This talk follows a computationally designed two-helix minibinder and its target, an MFS transporter from Pseudomonadota.

Target sequence: PFPLRMGALHDVTQAPFEDLLVRDPPAPGAGPVAVELSYRIRSEEAEKFLAAVTLLKAPRQRDGATFWRIYRDLGDPSRYLERFIVTSWADYLHQRSRATLADQALEAQLREHLVTGEAPTTQHYIAER
Starting binder sequence: GDDDDDDEVDKREYYIVYILYLIAFFFLDELKQAFVNFLKKAKEGGGSEEDRAIAEEYQAEIDFFRNLLDFLLPLMEKIDEIRERRQ

Here is the predicted structure of the unmutated complex.
Amino acid sequence: PFPLRMGALHDVTQAPFEDLLVRDPPAPGAGPVAVELSYRIRSEEAEKFLAAVTLLKAPRQRDGATFWRIYRDLGDPSRYLERFIVTSWADYLHQRSRATLADQALEAQLREHLVTGEAPTTQHYIAER
Amino acid sequence: GDDDDDDEVDKREYYIVYILYLIAFFFLDELKQAFVNFLKKAKEGGGSEEDRAIAEEYQAEIDFFRNLLDFLLPLMEKIDEIRERRQ
Repeated sequence: PFPLRMGALHDVTQAPFEDLLVRDPPAPGAGPVAVELSYRIRSEEAEKFLAAVTLLKAPRQRDGATFWRIYRDLGDPSRYLERFIVTSWADYLHQRSRATLADQALEAQLREHLVTGEAPTTQHYIAER
Repeated sequence: GDDDDDDEVDKREYYIVYILYLIAFFFLDELKQAFVNFLKKAKEGGGSEEDRAIAEEYQAEIDFFRNLLDFLLPLMEKIDEIRERRQ
């Protein structure tokens, strides 16, 4: 029964959580966690992208993120980095599971400004000191 | 040692639940995206009774995976707690 709807989900290599498939996952209390999303943006879309990505700040903060900021890569002006901190690994997982359809719609609108075929990439870091 | 063997079993149990969590989260994330796309398309078409039935199926599937994640995360926490007590 589920496969018919899931048939449109064939492009799993573009999923933002692929990098969570790690060999040695952190303990639930590990943290803080730095989350970094990298976007490649068509130059003419930069202002629209910045407006759209800024709308994600509130949902991220609602779910426990702090120190949210968007950066432009000085070495590659087509690339932007969204970065924020979550207190623990378990808090981050909870945040992701609680993403609403409204949150999903904002992310979909954001993708309209990306270079075609260039899904955002996500990296996760656990604090060591 | 026997303590080392218990540590490896606890790590395997944690890893299995972690992977199950990620798989369920993957499906939930993709399902939400598909539902958002469906709702946009249904709105353009005026929202038929068939559209309403399909939306209800999407919501039921989302609820199922959300409940599964709500079960798996505390399970990871419990396994980790047991592992820490053995250390």

Every structure and every binding effect described here comes from computation; none has been measured at the bench.

## Variant 1: Tyr15, Tyr18, Phe25 and Phe26

We begin on the binder's first helix with four substitutions: Tyr15→Glu, Tyr18→Lys, Phe25→Tyr and Phe26→Val. Together they are predicted to impair binding severely, so the parent sequence stays as it is. In the parent, Tyr15 lies against the target's Arg23 and Pro25. Tyr18 hydrogen-bonds to the backbone of Leu20 and packs against Val22, Pro25 and Trp89. Phe25 rests on Arg96, and Phe26 on Val12 and Phe17. The variant's pose is too uncertain to read new contacts from. A likely factor is the lysine at 18, which puts a charge where an aromatic ring met largely nonpolar side chains, but the four changes cannot be separated.

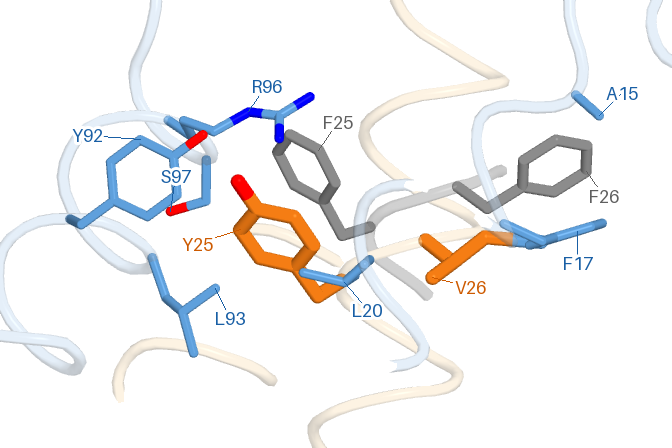
Phe25→Tyr and Phe26→Val, with the old side chains in gray, the new ones in orange and target residues including Phe17, Leu20, Leu93 and Arg96 in blue. Here and below, any dashes link polar atoms that lie close in one sampled model; a bond that most other predictions lack is treated as absent in the text.

## Variant 2: Phe25, Lys32, Tyr58 and Ile62

Next come Phe25→Asp and Lys32→Leu on the first helix, with Tyr58→Arg and Ile62→Leu on the second. This variant is predicted to impair binding, and the parent sequence is kept. Asp25 does gain a salt bridge with the target's Arg96. Leu32 packs on Ala99, Leu101 and Gln104, but the hydrogen bond from Lys32 to the backbone of Ala99 is gone. Position 62 hardly meets the target either way. Tyr58 had packed on the target's Arg5; Arg58 finds no steady partner, and neighboring Glu57 loses its salt bridge with Arg5. Like charges repel, so Arg58 may be a poor neighbor for Arg5.

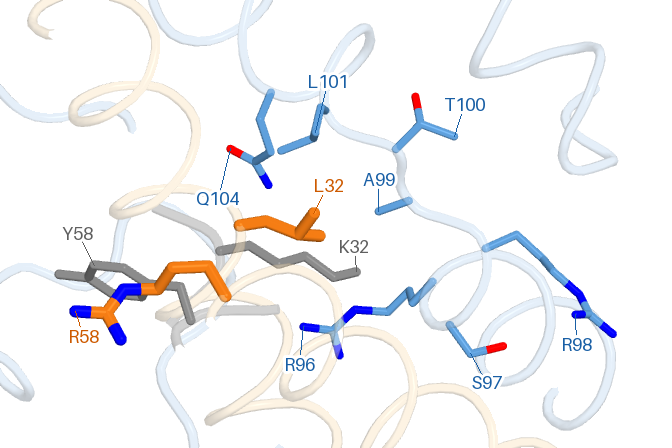
Lys32→Leu and Tyr58→Arg, shown with target residues Ala99, Thr100, Leu101 and Gln104 among others.

## Variant 3: Tyr14 and Val36

Two first-helix substitutions follow, Tyr14→Lys and Val36→Trp. Predicted binding falls a long way, and neither change is kept. Tyr14 packs on the target's Pro25 and Pro28 and hydrogen-bonds to the backbone of Pro26. Val36, further along the helix, packs on Gln104 and Ala105. The new pose is not trustworthy enough to show what replaces these contacts. Tryptophan is much larger than valine, so crowding near Ala105 is one plausible cause, with the loss of the tyrosine another.

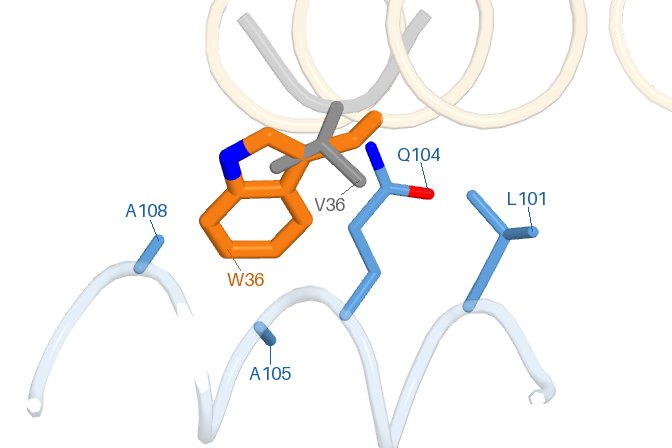
Val36→Trp beside the target's Leu101, Gln104, Ala105 and Ala108.

## Variant 4: Tyr14, Glu30, Glu61 and Asp80

Tyr14→Lys returns, now with Glu30→Lys, Glu61→Gln and Asp80→Glu. The set is predicted to impair binding, and the parent sequence again stands. This time the pose can be read. Lys14 forms a salt bridge with the target's Asp24 but gives up the prolines. Lys30 packs on Leu9, and Glu80 reaches Ala27 as well as Pro28. Gln61 loses the parent's contact with Phe2, while Val36, itself unchanged, drops away from Gln104 and Ala105. The new salt bridge may simply not repay the lost aromatic packing on the prolines, though three other substitutions share the result.

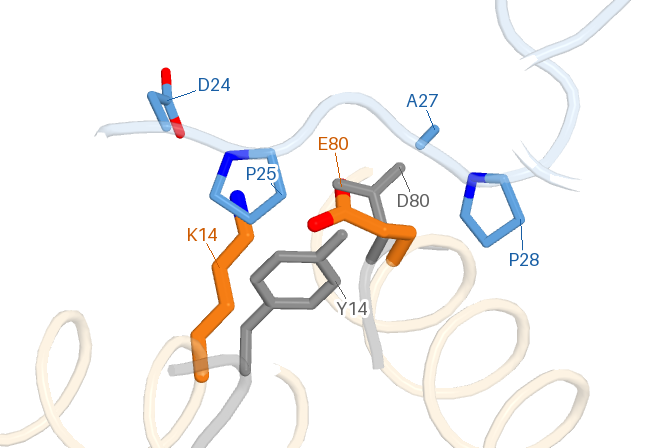
Tyr14→Lys and Asp80→Glu near the target's Asp24, Pro25, Ala27 and Pro28, with the old binder laid onto the new pose.

## Variant 5: Leu22 and Lys32

Here we have Leu22→Val and Lys32→Met, both on the first helix. The pair is predicted to improve binding, and both substitutions enter the parent sequence. Val22 keeps the contact with the target's Leu20 and adds Leu21. Met32 packs on Thr100, Leu101 and Gln104, without the hydrogen bond Lys32 made to the backbone of Ala99. Elsewhere, Tyr18 gains a hydrogen bond to the backbone of Val22, while Tyr15 leaves Arg23 and Glu61 leaves Phe2. Methionine's long, nonpolar side chain plausibly suits the surface around Leu101, but the gain belongs to the pair.

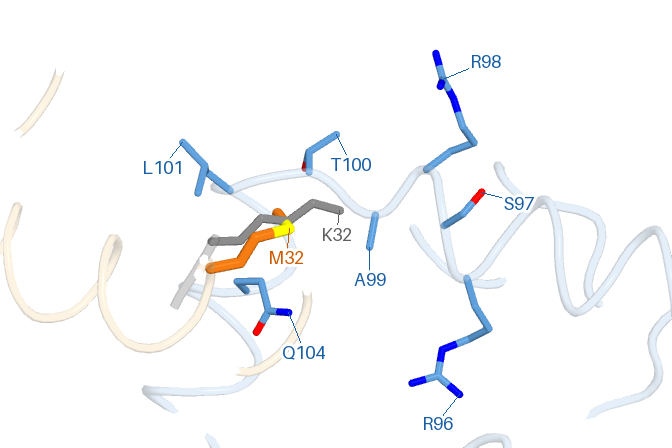
Lys32→Met against target residues including Ala99, Thr100, Leu101 and Gln104.

## Variant 6: Tyr21 and Leu73

From the new parent sequence, we try Tyr21→Phe on the first helix and Leu73→Ile on the second. Binding is predicted to suffer greatly, and the parent is unchanged. Tyr21 packs on the target's Leu20 and Leu93 and hydrogen-bonds to the backbone of Leu93. Leu73 packs on Ala90, Leu93 and His94. No reliable pose comes back for the variant. Phenylalanine lacks the hydroxyl needed for that hydrogen bond, yet both replacements remain nonpolar and similar in size, so the contacts do not account for so steep a drop.

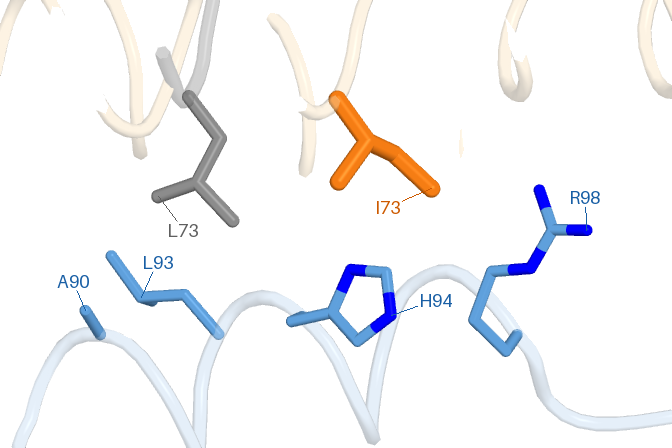
Leu73→Ile near the target's Ala90, Leu93, His94 and Arg98, with the variant laid onto the earlier design's pose.

## Variant 7: Leu31 and Gln33

Leu31→Ala and Gln33→Glu come next, both on the first helix. Predicted binding is essentially unchanged, and the parent sequence is retained. Leu31 only grazes the target's Leu9, and Ala31 touches nothing steadily. Gln33 sits lightly near Gln104 and Arg111; Glu33 ends up close to Asp11, which carries the same charge. Tyr18 loses its hydrogen bond to the backbone of Val22, while binder residues Glu61 and Phe64 settle on Phe2. Both edited side chains make only slight contact to begin with, which probably explains why so little changes.

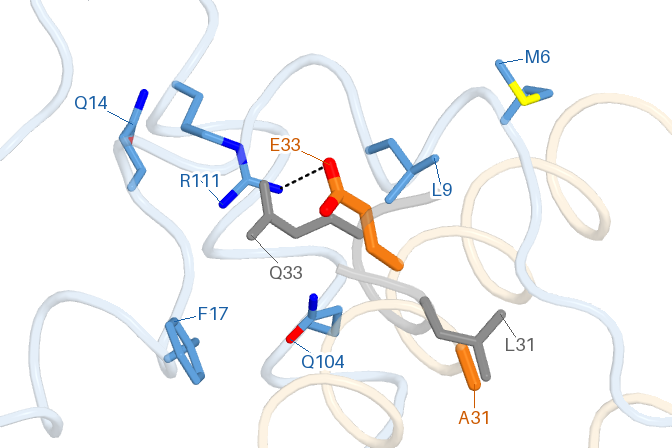
Leu31→Ala and Gln33→Glu, with Leu9, Gln104 and Arg111 among the target residues drawn.

## Variant 8: Asp29 and Arg66

We now pair Asp29→Asn on the first helix with Arg66→Pro on the second. The variant is predicted to impair binding drastically, and the parent sequence remains. Asp29 hydrogen-bonds to the target's Gln104, and Arg66 hydrogen-bonds to the backbone of Ala99. The new pose is unreliable. Proline fits poorly inside a helix and cannot replace arginine's polar contact, so it is the likelier source of trouble, although the two changes were not tested apart.

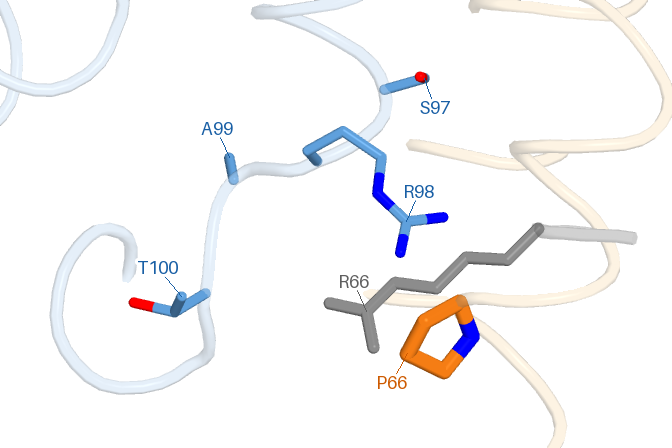
Arg66→Pro by the target's Ser97, Arg98, Ala99 and Thr100, with the variant laid onto the earlier design's pose.

## Variant 9: Tyr18 and Val22

This variant carries Tyr18→Trp and Val22→His, one helical turn apart. A large loss of binding is predicted, and neither substitution is adopted. Tyr18 hydrogen-bonds to the backbone of both Leu20 and Val22 on the target and packs on Pro25 and Trp89. Val22 of the binder packs on Leu20 and Leu21. What the new side chains do cannot be read with confidence. Tryptophan is bulkier and has no hydroxyl, which may cost the interface those hydrogen bonds; histidine is also more polar than the valine it replaces.

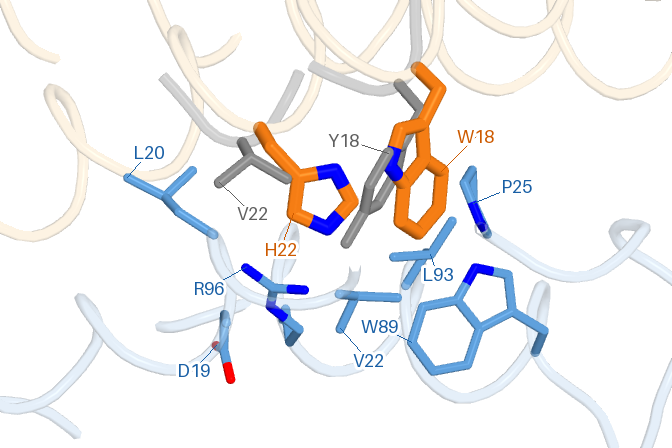
Tyr18→Trp and Val22→His near target residues including Leu20, Val22, Pro25 and Trp89.

## Variant 10: Leu28 and Leu69

Leu28→Ser on the first helix is joined by Leu69→Tyr on the second. The pair is predicted to weaken binding heavily, leaving the parent sequence in place. Both leucines face the target's Ser97: Leu28 makes only a light touch, and Leu69 packs properly. The variant yields no dependable pose. Tyrosine is larger than leucine and may be too big for the space beside Ser97, but the serine at 28 could contribute too.

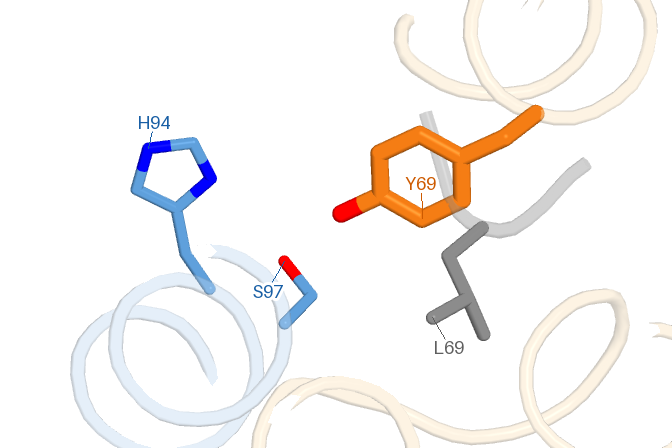
Leu69→Tyr near the target's His94 and Ser97, with the variant laid onto the earlier design's pose.

## Variant 11: Arg66 and Glu77

On the second helix, we look at Arg66→Tyr and Glu77→Lys. Predicted binding drops sharply, and the parent sequence carries on. Arg66 hydrogen-bonds to the backbone of Ala99 on the target, and Glu77 packs on Pro28. Their replacements cannot be placed with confidence. Tyrosine lacks arginine's charge and flexible reach, so the contact with Ala99 may be lost, while the reversed charge at 77 is a second possible cause.

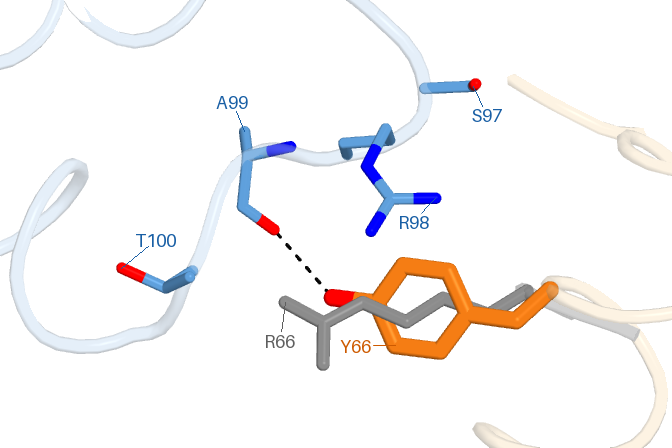
Arg66→Tyr facing the target's Ser97, Arg98, Ala99 and Thr100.

## Variant 12: Tyr15, Glu30, Tyr58 and Leu69

Four substitutions arrive together: Tyr15→Phe, Glu30→Lys, Tyr58→Arg and Leu69→Gly. They are predicted to impair binding by a wide margin, and none is kept. Before the change, Tyr15 packs on the target's Pro25 and Leu69 on Ser97. Glu30 only skims His10 and Ala15, and Tyr58 has no steady contact. The resulting pose is too doubtful to interpret. Glycine has no side chain to pack on Ser97 and makes a helix more flexible, so position 69 is a reasonable suspect, no more than that.

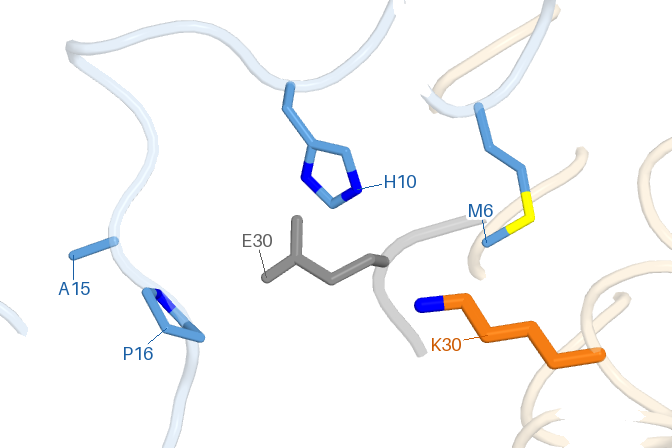
Glu30→Lys near the target's Met6, His10, Ala15 and Pro16, with the variant laid onto the earlier design's pose.

## Variant 13: Tyr21, Val22, Phe27 and Leu73

We return to Tyr21→Phe, now with Val22→Ile, Phe27→Met and Leu73→Tyr. Binding is predicted to be much weaker, and the parent sequence holds. The pose is readable. Phe21 packs on the target's Leu93 and His94 but leaves Leu20. Ile22 swaps Leu20 for Leu93, and Met27 loses Phe2. Tyr73 gains a hydrogen bond to Asp91 while giving up Leu93. Tyr18 loses both backbone hydrogen bonds, to Leu20 and Val22, and makes one to Trp89 instead. The larger, more polar tyrosine at 73 may disturb this nonpolar patch, but with four changes that remains a guess.

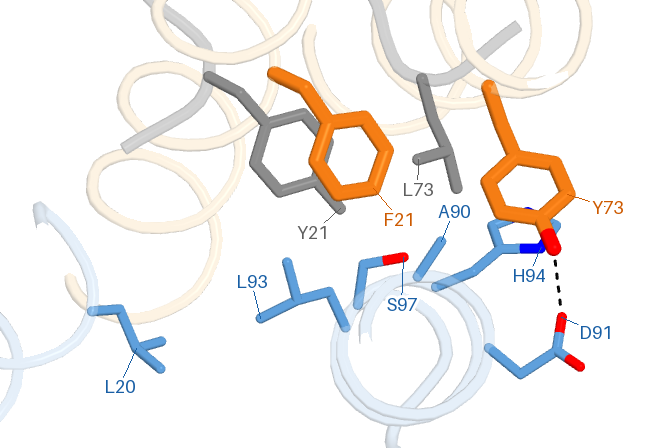
Tyr21→Phe and Leu73→Tyr around the target's Leu20, Ala90, Asp91, Leu93 and His94.

## Variant 14: Phe25 and Leu73

Now Phe25→Asn is combined with Leu73→Ile. This variant is predicted to improve binding, and both substitutions join the parent sequence. Phe25 packed on the target's Leu20, Arg96 and Ser97; Asn25 keeps the first two and adds a hydrogen bond to Arg96. Ile73 still packs on Leu93 and His94, without Ala90. Asp29 trades its hydrogen bond with Gln104 for a salt bridge with Arg96, and Tyr18 loses its hydrogen bond to the backbone of Val22 while packing on Val22 and Leu93. A small polar side chain beside charged Arg96 is a sensible explanation, though Ile73 may share in the gain.

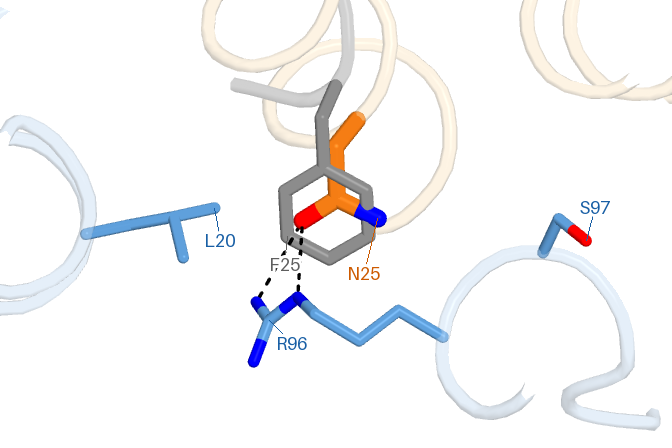
Phe25→Asn beside the target's Leu20, Arg96 and Ser97.

## Variant 15: Gln33 and Ile73

Gln33→Trp on the first helix meets Ile73→His on the second. The result is predicted to impair binding strongly, so the parent sequence does not move. Trp33 packs on the target's Glu107, Ala108 and Arg111, having left Gln104. His73 packs on Ala90 and His94 but no longer on Leu93. Further off, Asn25 loses its hydrogen bond to Arg96, and Asp70 loses one to Ser97. Histidine is more polar than isoleucine and so probably suits Leu93 less well; the tryptophan's part is unresolved.

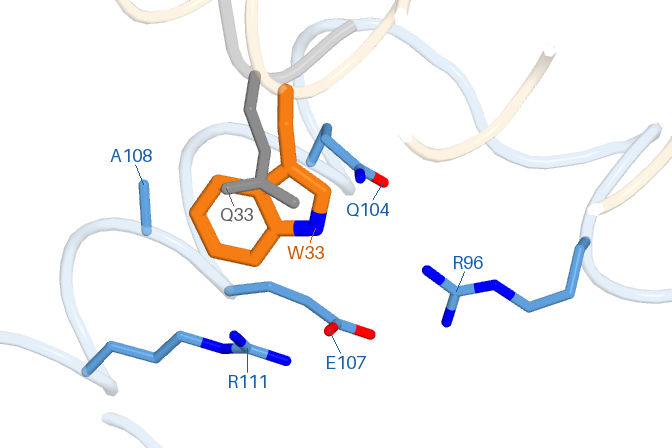
Gln33→Trp with the target's Gln104, Glu107, Ala108 and Arg111 among the residues drawn.

## Variant 16: Tyr21, Phe26, Leu28 and Leu69

Tyr21→Phe appears once more, alongside Phe26→Ala, Leu28→Lys and Leu69→Met. Together they are predicted to improve binding, and all four become part of the parent sequence. Phe21 packs on the target's Leu20 and Leu93 without the old hydrogen bond to Leu93's backbone. Ala26 keeps Phe17 but gives up Val12. Lys28 hydrogen-bonds to the backbone of Arg96, and Met69 packs on Arg96 and Ser97. Tyr18 regains its hydrogen bond to the backbone of Val22, although Asn25 loses its own to Arg96. The polar contact made by Lys28 is a plausible help, but no single substitution can claim the gain.

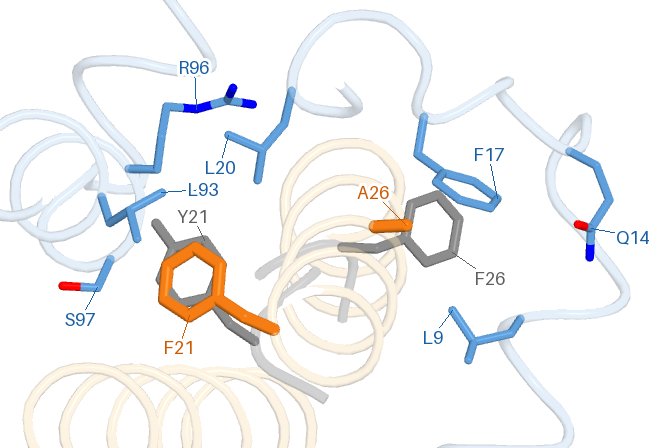
Tyr21→Phe and Phe26→Ala near target residues including Phe17, Leu20, Leu93 and Arg96.

## Variant 17: Asn25, Ala60, Ile73 and Asp80

This set is Asn25→Tyr, Ala60→Gln, Ile73→His and Asp80→Tyr. It is predicted to impair binding markedly, a large step down, and the parent sequence survives intact. Oddly, the edited positions keep their contacts. Tyr25 packs on the target's Leu20 and Arg96 and hydrogen-bonds to Arg96. His73 still packs on Leu93 and His94, Tyr80 adds Ala27 to Pro28, and position 60 touches nothing steadily before or after. The losses lie elsewhere: Tyr18's hydrogen bond to the backbone of Val22, Lys28's to the backbone of Arg96, and Phe21's packing on Leu20. These contacts only partly explain so large an effect.

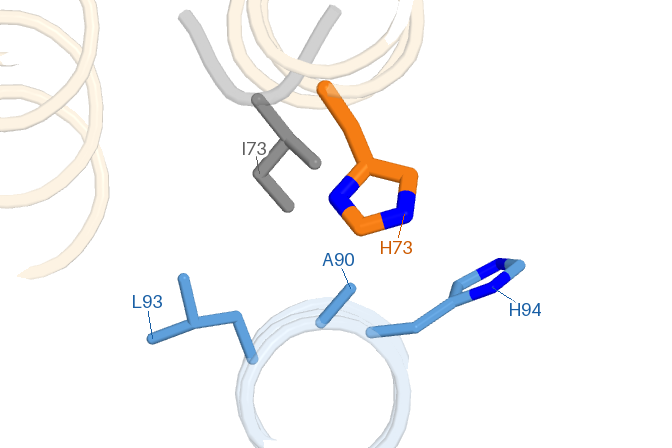
Ile73→His beside the target's Ala90, Leu93 and His94.

## Variant 18: Glu61, Arg66, Asp70 and Ile73

Four second-helix substitutions come together: Glu61→Asp, Arg66→Leu, Asp70→Tyr and Ile73→Arg. Predicted binding is far poorer, and the parent sequence is kept. Glu61 had a salt bridge with the target's Arg5; the shorter Asp61 packs on Phe2 instead. Arg66 had hydrogen-bonded to the backbone of Ser97 and Ala99, which Leu66 only brushes. Tyr70 loses the hydrogen bond Asp70 made to Ser97. Arg73 still packs on Leu93 and His94 and hydrogen-bonds to His94. The shared theme is probably lost polar contacts, since leucine cannot hydrogen-bond through its side chain.

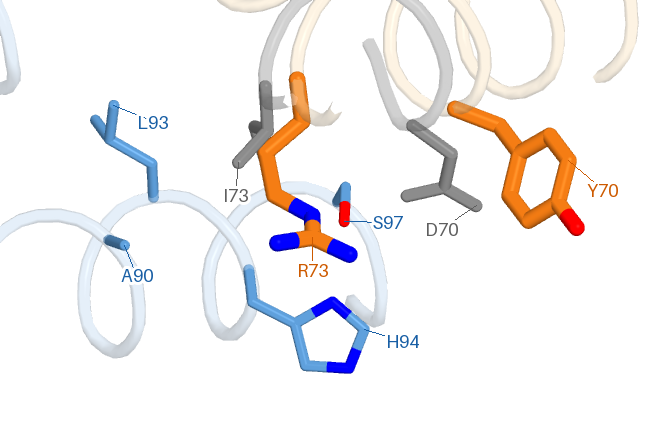
Asp70→Tyr and Ile73→Arg near the target's Ala90, Leu93, His94 and Ser97.

## Variant 19: Ala26 and Glu61

The substitutions here are Ala26→Pro on the first helix and Glu61→Lys on the second. They are predicted to impair binding, and the parent sequence stays. Pro26 still packs on the target's Phe17. Lys61 makes no steady contact, and the salt bridge from Glu61 to Arg5 disappears. Tyr18 loses its hydrogen bond to the backbone of Val22, and Asp29 its salt bridge with Arg96. Lysine carries the same charge as Arg5, which makes it an unlikely partner there, while proline within a helix may add to the damage.

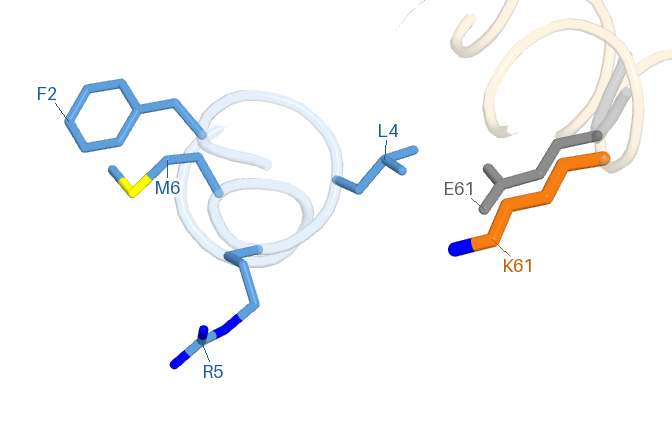
Glu61→Lys near the target's Phe2, Leu4, Arg5 and Met6.

## The overall best

The best sequence is the parent left by variant 16, with eight substitutions from the start: Tyr21→Phe, Leu22→Val, Phe25→Asn, Phe26→Ala, Leu28→Lys, Lys32→Met, Leu69→Met and Leu73→Ile. Its predicted binding is far better than the starting design's.

Final binder sequence: GDDDDDDEVDKREYYIVYILFVIANAFKDELMQAFVNFLKKAKEGGGSEEDRAIAEEYQAEIDFFRNLMDFLIPLMEKIDEIRERRQ

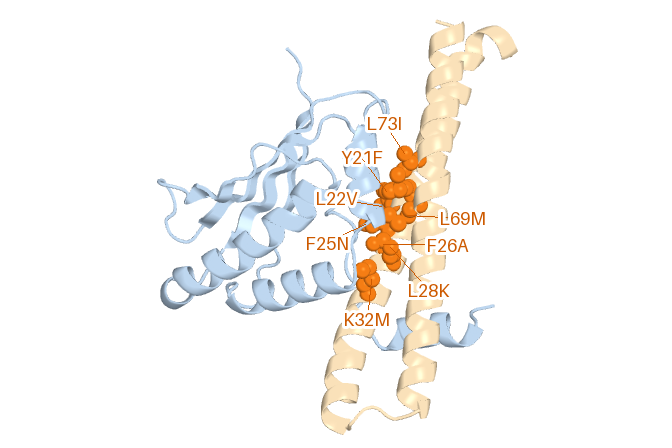
The whole final complex, with the target in pale blue, the binder in pale orange and the side chains that differ from the start as orange spheres.

## What this target wants from a binder

The predictions favor a first helix that brings aromatic residues to the target's proline-rich loop. Tyr14 packs on Pro25, Pro26 and Pro28, and both variants with lysine there fare worse. Tyr18 joins packing on Pro25 and Trp89 to hydrogen bonds with the backbone of Leu20 and Val22; its two replacements, lysine and tryptophan, both sit in badly impaired variants.

Around Leu20 and Leu93, nonpolar side chains are favored: Phe21, Val22 and Ile73. Phe21 also appears in two failed variants, so its value seems to depend on its company. At 73, tyrosine, histidine and arginine all occur in severely impaired variants, always with other changes.

Near Arg96 and Ser97, the best design mixes small, polar and flexible side chains: Asn25, Lys28 and Met69. A charge-matched aspartate at 25 did not rescue its variant, and tyrosine or glycine at 69 came with large losses. Met32 suits the surface of Thr100, Leu101 and Gln104.

On the second helix, the predictions favor keeping Arg66, which hydrogen-bonds to the backbone of Ser97 and Ala99; proline, tyrosine and leucine there all accompany large losses. Glu61 pairs with Arg5, and a positive charge facing that arginine is best avoided.

Positions 31 and 33 look more tolerant of small changes. Since most substitutions traveled in groups, these are leanings to test one at a time, not settled rules.